# A minibinder against the universal stress protein YxiE

The target is the universal stress protein YxiE from Alphaproteobacteria, or possibly one domain of it.

Target sequence: MADQPLYIIGVDGSACSKRAVEFCARHAQQTGAKLLLATIVHWSGFAPLSVEEAMRRPIDKQQEERVARETVLEPLVKLANDLGVEPVETYYSWGHPAHSLAHLAKERKAEMIFVGRRGHSALSDLLLGSVANSLAHISDVPVVLVP

The starting design is an 81-residue minibinder.

Starting sequence: PREIRIEEIGGRKYLIVYEEVAKSLPAEEFRRIVEEKLKELEKLRVILYYTPPGEKEPEPVEINFPKPRDVISFLMEFFGL

Predicted complex (target, then binder):
């Protein structure tokens, strides 16, 4: 057998992201897959109000990445490890989340993408997040939408 | 009673699979039923109802597949068939 399967999980620290990691890890236990946890930050919702604010934003990128790794990625790596999955890789980037995840999956030859059905700010379990909906339409690999 | 079926929800057709139904069937029968149902779908959308550890009620997980054989492969592996 050539390569160990790779599953990518798009995460944002929400309860849905936690459940997506749990679902993915249980499936990976059966398939022997390794995991890549990806956080993609979308700048369109963080519009600058002034020139000074726009200039400050690039300076804050390293701090935002560190916080995301400490508060989102590391806890979820531990969760996957506690469920018996190792190794677990992490990924952090800016971009359009659905396109970034689909591109990453193609680039890394991932076999599946897992995401929470809803994002961090969703108030209803029945609402389909914009990332989940877009990803389901553009992905070349199976996309699992975990509620 | 629950069964393996195709259901239209919000204008989209989904293959509906419940954990208890999948586990109650011989593996070859499960495969045959799923293969037959997939012929009725234009888009390979599946909703799995399974009960996570520690939960009382099944939760729906939607999966969108690009290829029919991915559906069979995933479901057989997921249910240990």
């Amino acid at each position: 057998m050539a390569d160990q399967p790779l599953y990518i999980i798009g995460v944002d620290g929400s309860a849905c992201s936690k459940r997506a990691v749990e679902f993915c890890a249980r499936h990976a236990q059966q398939t022997g897959a390794k995991l890549l946890l990806a956080t993609i930050v979308h700048w369109s919702g963080f519009a600058p109000l002034s020139v000074e604010e726009a200039m400050r934003r690039p300076i804050d990128k390293q701090q935002e990445e560190r916080v995301a790794r400490e508060t989102v990625l590391e806890p979820l790596v531990k969760l996957a490890n506690d469920l018996g999955v190792e190794p677990v890789e992490t990924y952090y980037s800016w971009g359009h989340p659905a396109h970034s995840l689909a591109h990453l999956a193609k680039e890394r030859k991932a076999e599946m993408i897992f995401v929470g059905r809803r994002g961090h700010s969703a108030l209803s379990d029945l609402l389909l997040g914009s990332v989940a909906n877009s990803l389901a339409h553009i992905s070349d690999v199976p996309v699992v939408l975990v509620p | 009673p629950r069964e393996i079926r195709i259901e239209e929800i919000g204008g989209r057709k989904y293959l509906i699979v419940y954990e208890e139904v999948a586990k109650s069937l011989p593996a070859e029968e499960f495969r045959r039923i799923v293969e037959e149902k997939l012929k009725e779908l234009e888009k390979l959308r599946v909703i799995l109802y399974y009960t996570p550890p520690g939960e009382k009620e099944p939760e729906p997980v939607e999966i969108n597949f690009p290829k029919p054989r991915d559906v069979i492969s995933f479901l057989m592996e997921f249910f240990g068939l």

The site combines a target strand containing Val143 to Leu145, the loop leading into it, and a helix bearing Phe23, Arg26, His27 and Gln30. The binder's fourth strand pairs with that strand through backbone hydrogen bonds, while its third helix rests against the target helix. All structures and binding effects described here come from calculation, not experiment. Each candidate is built from the running best and compared with it.

## The paired strands and their flanks

Mutating binder Tyr50 to Met gives a large predicted loss. Tyr50, in the third strand, packs against target Phe23, whereas the methionine candidate cannot be placed on the target with confidence. A flexible chain may substitute poorly for the ring here, but without a reliable pose the cause is uncertain.

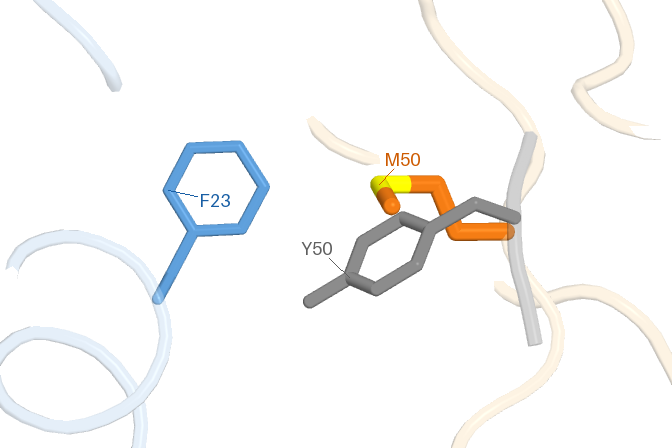
Tyr50 to Met, overlaid on the earlier pose near target Phe23, with the old side chain gray, the new one orange and the target's residues blue. Only one of the repeated predictions is pictured each time, with dashes for its possible hydrogen bonds; the text counts only contacts that most of the models share.

Binder Glu62 to Ile scores above the starting design. This fourth-strand glutamate forms a salt bridge with target Arg117 and packs on Leu145. Isoleucine gives up the charge pair but packs against both residues, keeping the backbone hydrogen bond to Leu145. Farther away, binder Glu77 trades a hydrogen bond to target Gln30 for contact with Thr31, and binder Phe78 reaches target His27. Nonpolar packing appears to be worth more here than the salt bridge, and Ile62 is carried forward.

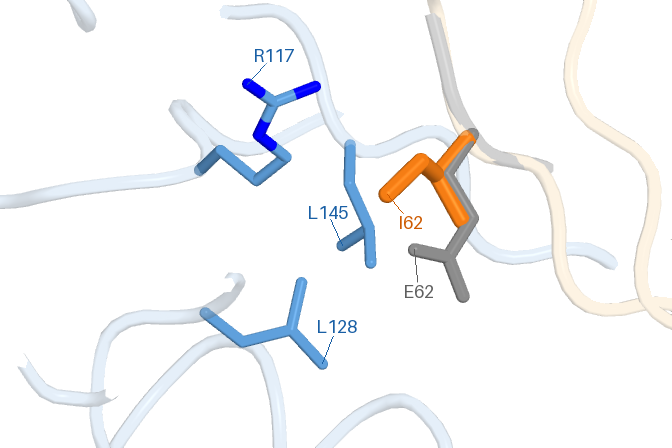
Glu62 to Ile beside target Arg117, Leu128 and Leu145.

Binder Phe65 to Leu is strongly disfavored by the calculation. In the loop after the fourth strand, Phe65 lies against target Pro142; with leucine, no dependable complex emerges. Aromatic rings stack well on proline, so leucine may lack the necessary flat face.

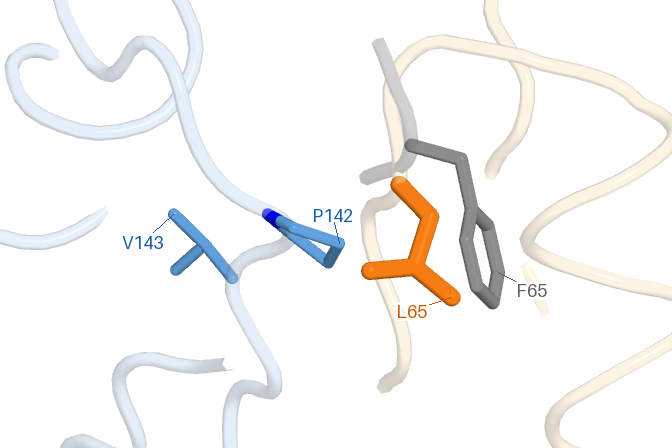
Phe65 to Leu near target Pro142 and Val143.

## The third helix and the strand edge

With binder Phe74 mutated to Ala, the candidate scores far below the running best. The phenylalanine extends from the third helix to target His27 and Met112, while alanine only grazes Met112. Binder Glu77 also loses target Thr31, and new contacts from binder Ile9 and Ile47 to target Leu126 do not compensate. Removing the ring probably leaves a gap in the interface.

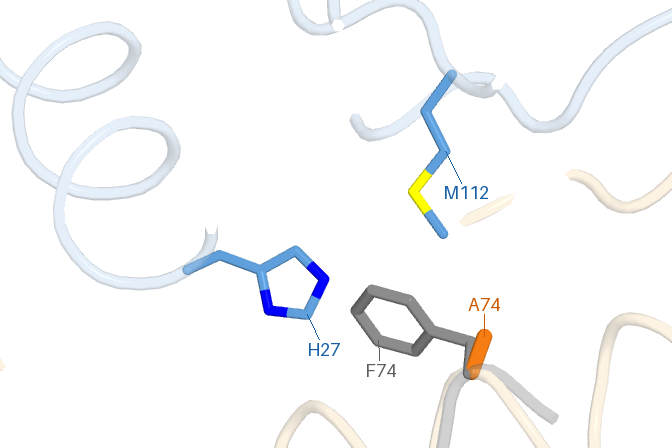
Phe74 to Ala with target His27 and Met112.

Binder Arg69 to Lys leaves the prediction essentially unchanged. Neither side chain makes lasting contact with the target from this third-helix position, and both are positively charged. Arg69 stays.

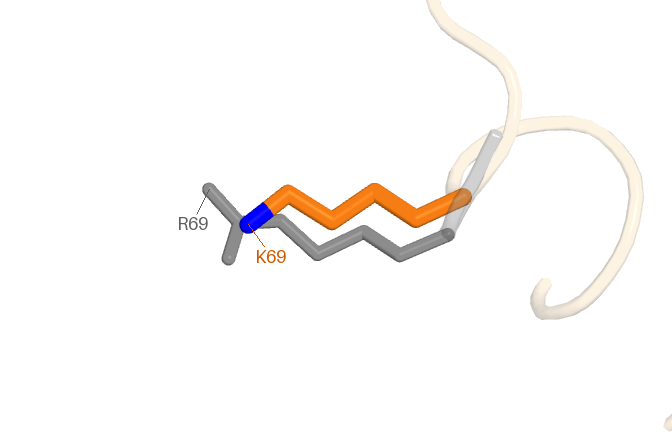
Arg69 to Lys, with no target residue close enough to draw.

The candidate carrying binder Asn64 to Tyr is predicted to bind more tightly. Asn64, in the fourth strand, packs on target Ala136 and shares a backbone hydrogen bond with Val143. Tyrosine preserves both and also reaches Leu145, plausibly covering nonpolar surface that the short, polar asparagine leaves open. Tyr64 joins the running best.

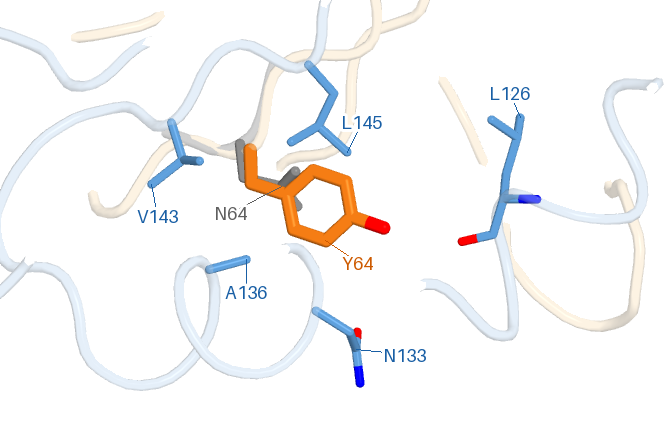
Asn64 to Tyr among target Leu126, Asn133, Ala136, Val143 and Leu145.

Together, binder Arg12 to Ile and Ile62 to Trp produce a large predicted loss. In the second strand, Ile12 cannot make the arginine's hydrogen bond to target Asn133. Trp62 keeps the contacts with target Arg117 and Leu145, including the backbone bond, but loses one that Ile62 makes with Leu126 in the running best. Either the missing bond or the bulky indole could be responsible.

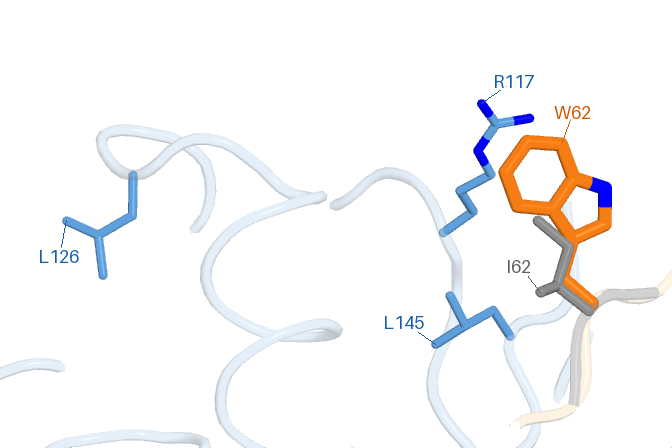
Ile62 to Trp beside target Arg117, Leu126 and Leu145.

Binder Glu77 to Asn scores about level with the running best and is not kept. Glutamate packs on target Thr31 from the third helix; the shorter asparagine merely brushes His27, Gln30 and Thr31, while binder Tyr64 picks up target Leu128. The Thr31 contact seems to contribute little.

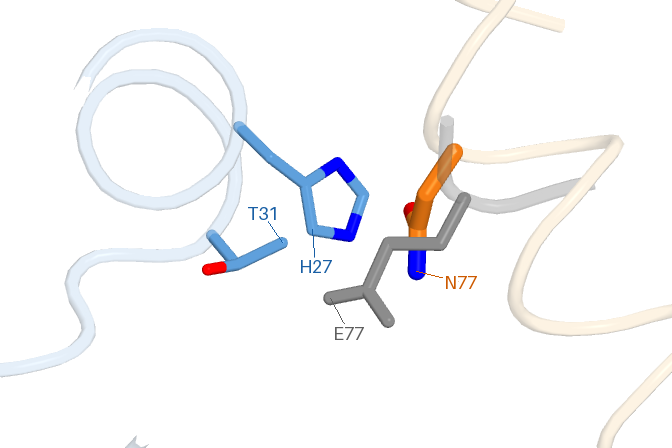
Glu77 to Asn near target His27 and Thr31.

## The loop and the supporting strands

Pairing binder Arg12 to Trp with Pro66 to Thr brings no appreciable predicted change, so neither is retained. Trp12 loses the hydrogen bond to target Asn133. In the loop, Pro66 packs along target Asp140, Val141 and Pro142, but threonine only skims Ser139 and Asp140. Both sets of contacts appear dispensable, which casts some suspicion on Trp62 in the earlier pair.

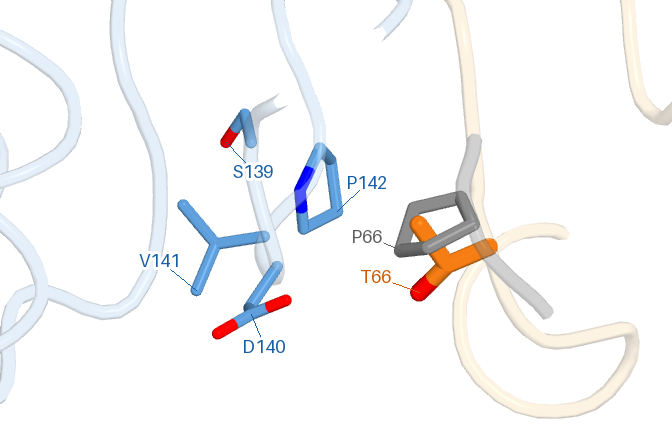
Pro66 to Thr along target Ser139 to Pro142.

A candidate with binder Tyr14 to Met and Tyr64 to Val is predicted to bind much more weakly. Position 14, in the second strand, has no persistent target contact with either side chain. Val64 retains target Ala136 and the backbone bond to Val143 but falls short of Leu145. That lost packing may matter, although this pair cannot separate it from an effect of Met14.

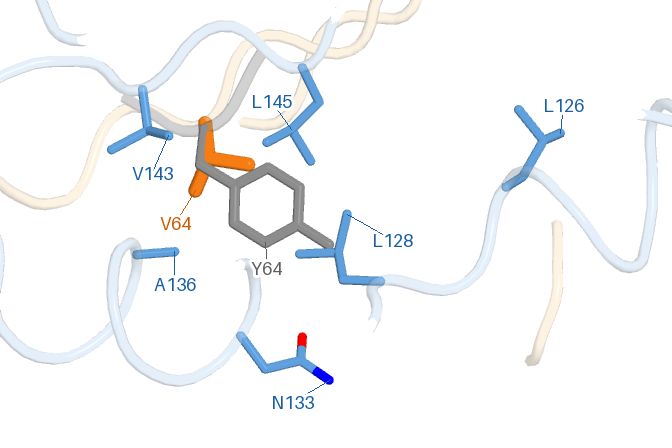
Tyr64 to Val with target Leu128, Ala136, Val143 and Leu145 among its neighbors.

The calculation favors binder Val17 to Ile combined with Ile72 to Leu. These positions lie in the second strand and third helix, and neither engages the target steadily before or after. Interface contacts therefore do not explain the gain. Better packing within the binder is possible, but neither mutation can be credited alone. Both are carried forward.

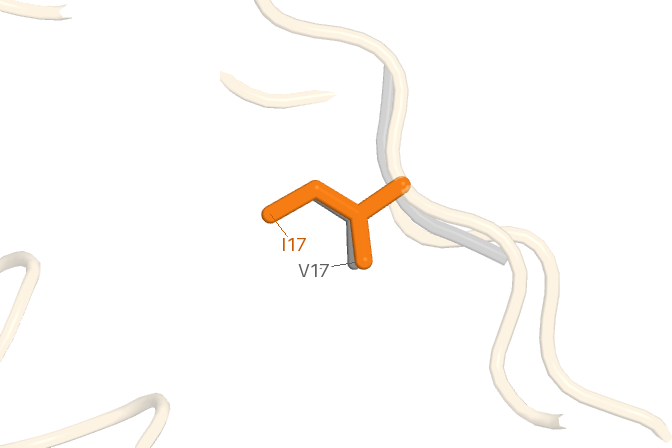
Val17 to Ile, with no target residue within drawing range.

On its own, binder Tyr14 to Val scores far below the running best. Neither residue holds a target contact, yet binder Phe78 loses its backbone hydrogen bond to target Gln30. The tyrosine may support the binder's shape or orientation, so its replacement could also have contributed to the loss with Met14 and Val64.

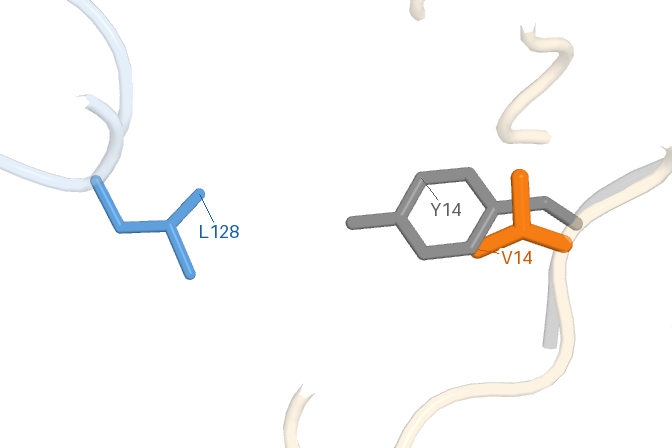
Tyr14 to Val near target Leu128.

Binder Pro60 to Ala also brings a large predicted loss. This fourth-strand proline lightly touches target Arg117, Leu145 and Pro147, and alanine loses only the faint Leu145 contact. So small a difference hardly explains the result; proline's restraint on the backbone may help position the pairing strand.

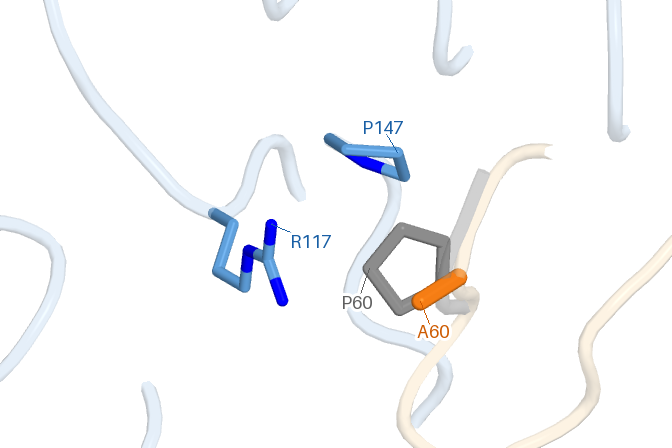
Pro60 to Ala near target Arg117 and Pro147.

## Around Phe23 and the target strand

Binder Phe78 to His is neutral in the calculation. From the third helix, Phe78 packs on target Phe23 and His27 and makes a backbone hydrogen bond to Gln30. Histidine keeps only Phe23, but binder Phe74 now touches that residue too, perhaps compensating. Phe78 remains in the running best.

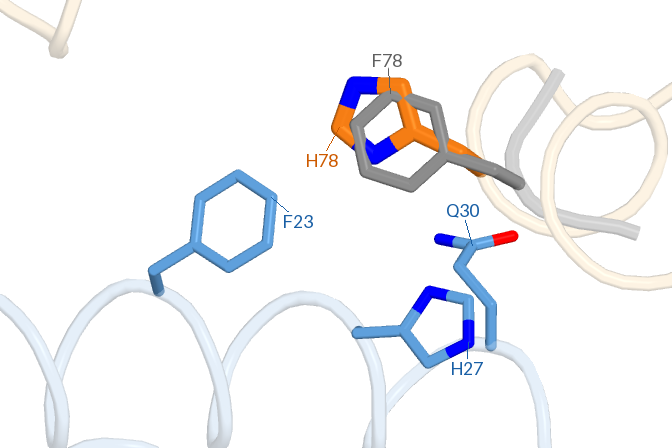
Phe78 to His facing target Phe23, His27 and Gln30.

Binder Tyr50 to Val, together with Asp70 to Tyr, scores about the same as the running best, and neither is adopted. Val50 loses target Phe23. In the third helix, Tyr70 keeps the aspartate's contact with target Pro142 and adds a hydrogen bond to the backbone of Asp140, while binder Ile9 gains target Leu123. Gains may offset a loss, or valine may simply suit the strand better than methionine. Either way, a ring at position 50 is not always required.

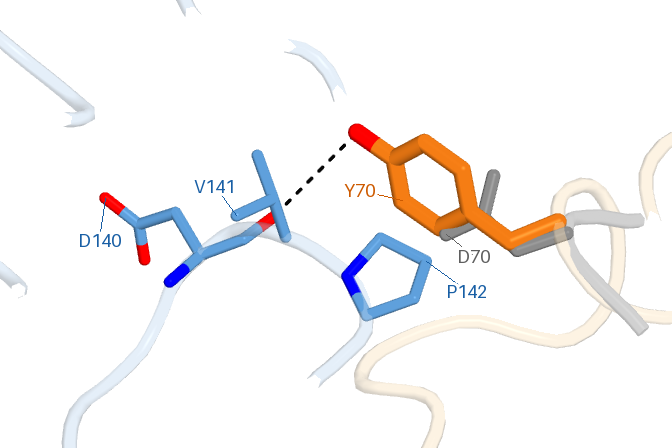
Asp70 to Tyr beside target Asp140, Val141 and Pro142.

Binder Tyr64 to Glu is heavily disfavored by the calculation. In the running best, tyrosine covers target Leu128, Ala136 and Leu145. Glutamate keeps Ala136 and the backbone bond to Val143 but loses both leucines, and its charge is poorly suited to such surroundings. Asparagine, valine and glutamate all miss Leu145, suggesting that this position rewards a large ring able to reach it.

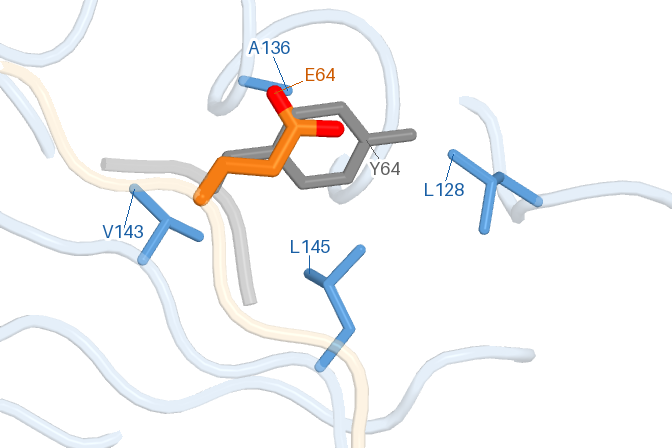
Tyr64 to Glu among target Leu128, Ala136, Val143 and Leu145.

Combining binder Ile9 to Val with Tyr50 to Phe gives a predicted loss. In the first strand, residue 9 switches from target Leu126 to Leu123, while Phe50 still packs on target Phe23. The shifted contact or the missing tyrosine hydroxyl could be the cause.

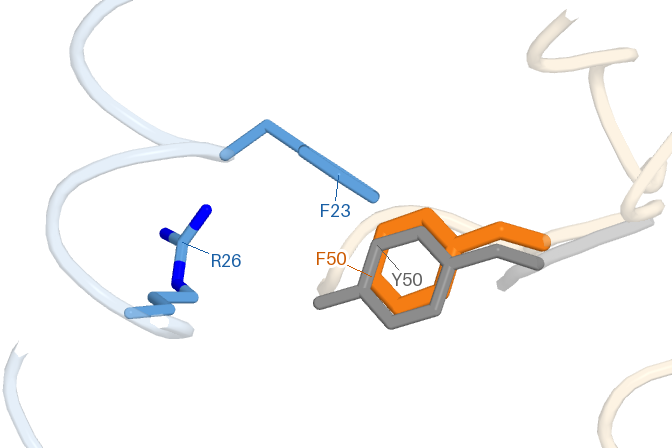
Tyr50 to Phe near target Phe23 and Arg26.

Binder Ile62 to Leu makes little predicted difference, and isoleucine stays. Leucine lets go of target Arg117 but preserves the packing and backbone bond with Leu145. This suggests that a medium-sized aliphatic group against Leu145 matters more than contact with the arginine.

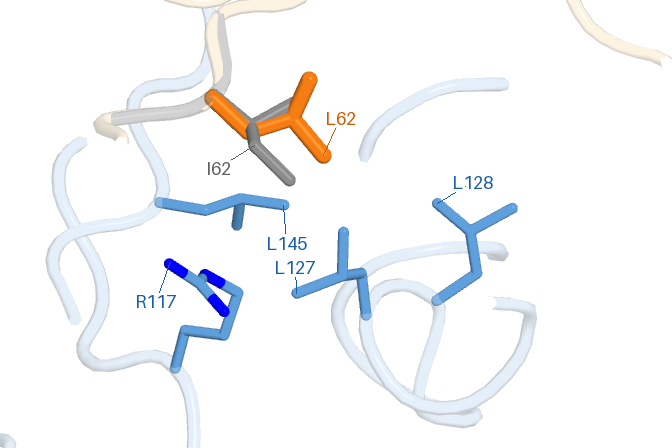
Ile62 to Leu beside target Arg117, Leu127, Leu128 and Leu145.

With binder Pro53 to Lys and Glu59 to Gly, the candidate is predicted to bind far more weakly. The loop residue Pro53 packs on target Arg26, whereas lysine makes no stable contact and might be repelled by its like charge. Position 59 only grazes target Pro147 in either form, but glycine could loosen the fourth strand. The two effects cannot be separated.

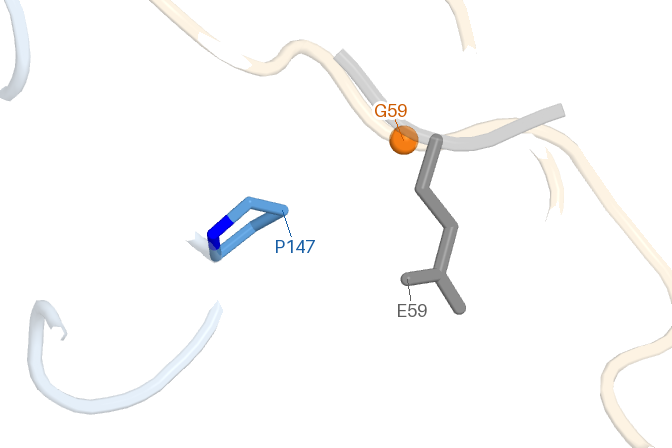
Glu59 to Gly near target Pro147.

## What the target asks of a binder

The best design carries Val17 to Ile, Glu62 to Ile, Asn64 to Tyr and Ile72 to Leu. It scores far above the start, with a confidently predicted interface.

Final sequence: PREIRIEEIGGRKYLIIYEEVAKSLPAEEFRRIVEEKLKELEKLRVILYYTPPGEKEPEPVIIYFPKPRDVLSFLMEFFGL

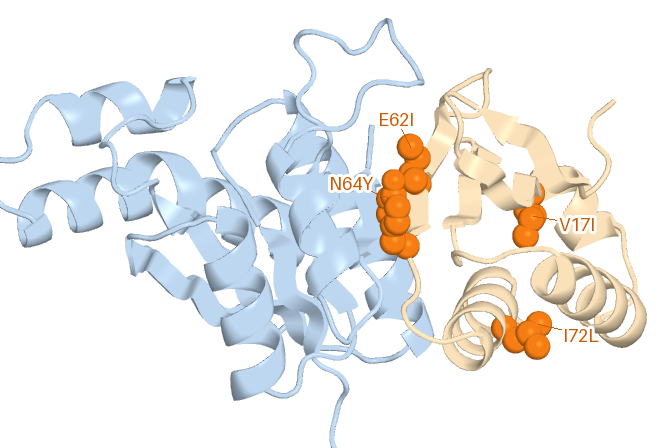
The final complex, with the target pale blue, the binder pale orange and the side chains that differ from the start as orange spheres.

The predictions favor a binder strand paired with the backbone of target Val143 and Leu145, with nonpolar side chains covering the adjacent surface. Binder position 62 does best with isoleucine or leucine against Leu145, and position 64 with tyrosine spanning Leu128, Ala136 and Leu145. The calculation also favors keeping binder Phe65 against target Pro142 and binder Phe74 against target His27 and Met112. Binder positions 69, 77 and 78 tolerate the substitutions tried.

The changes to avoid, by the same predictions, are glutamate at binder position 62 or 64, smaller side chains at 65 or 74, and methionine at 50. Trp62, Val64, Lys53 and Gly59 remain suspect, though each appears only alongside another mutation. Binder Tyr14 and Pro60 are worth preserving despite their minimal target contact, probably because they hold the contacting residues in place.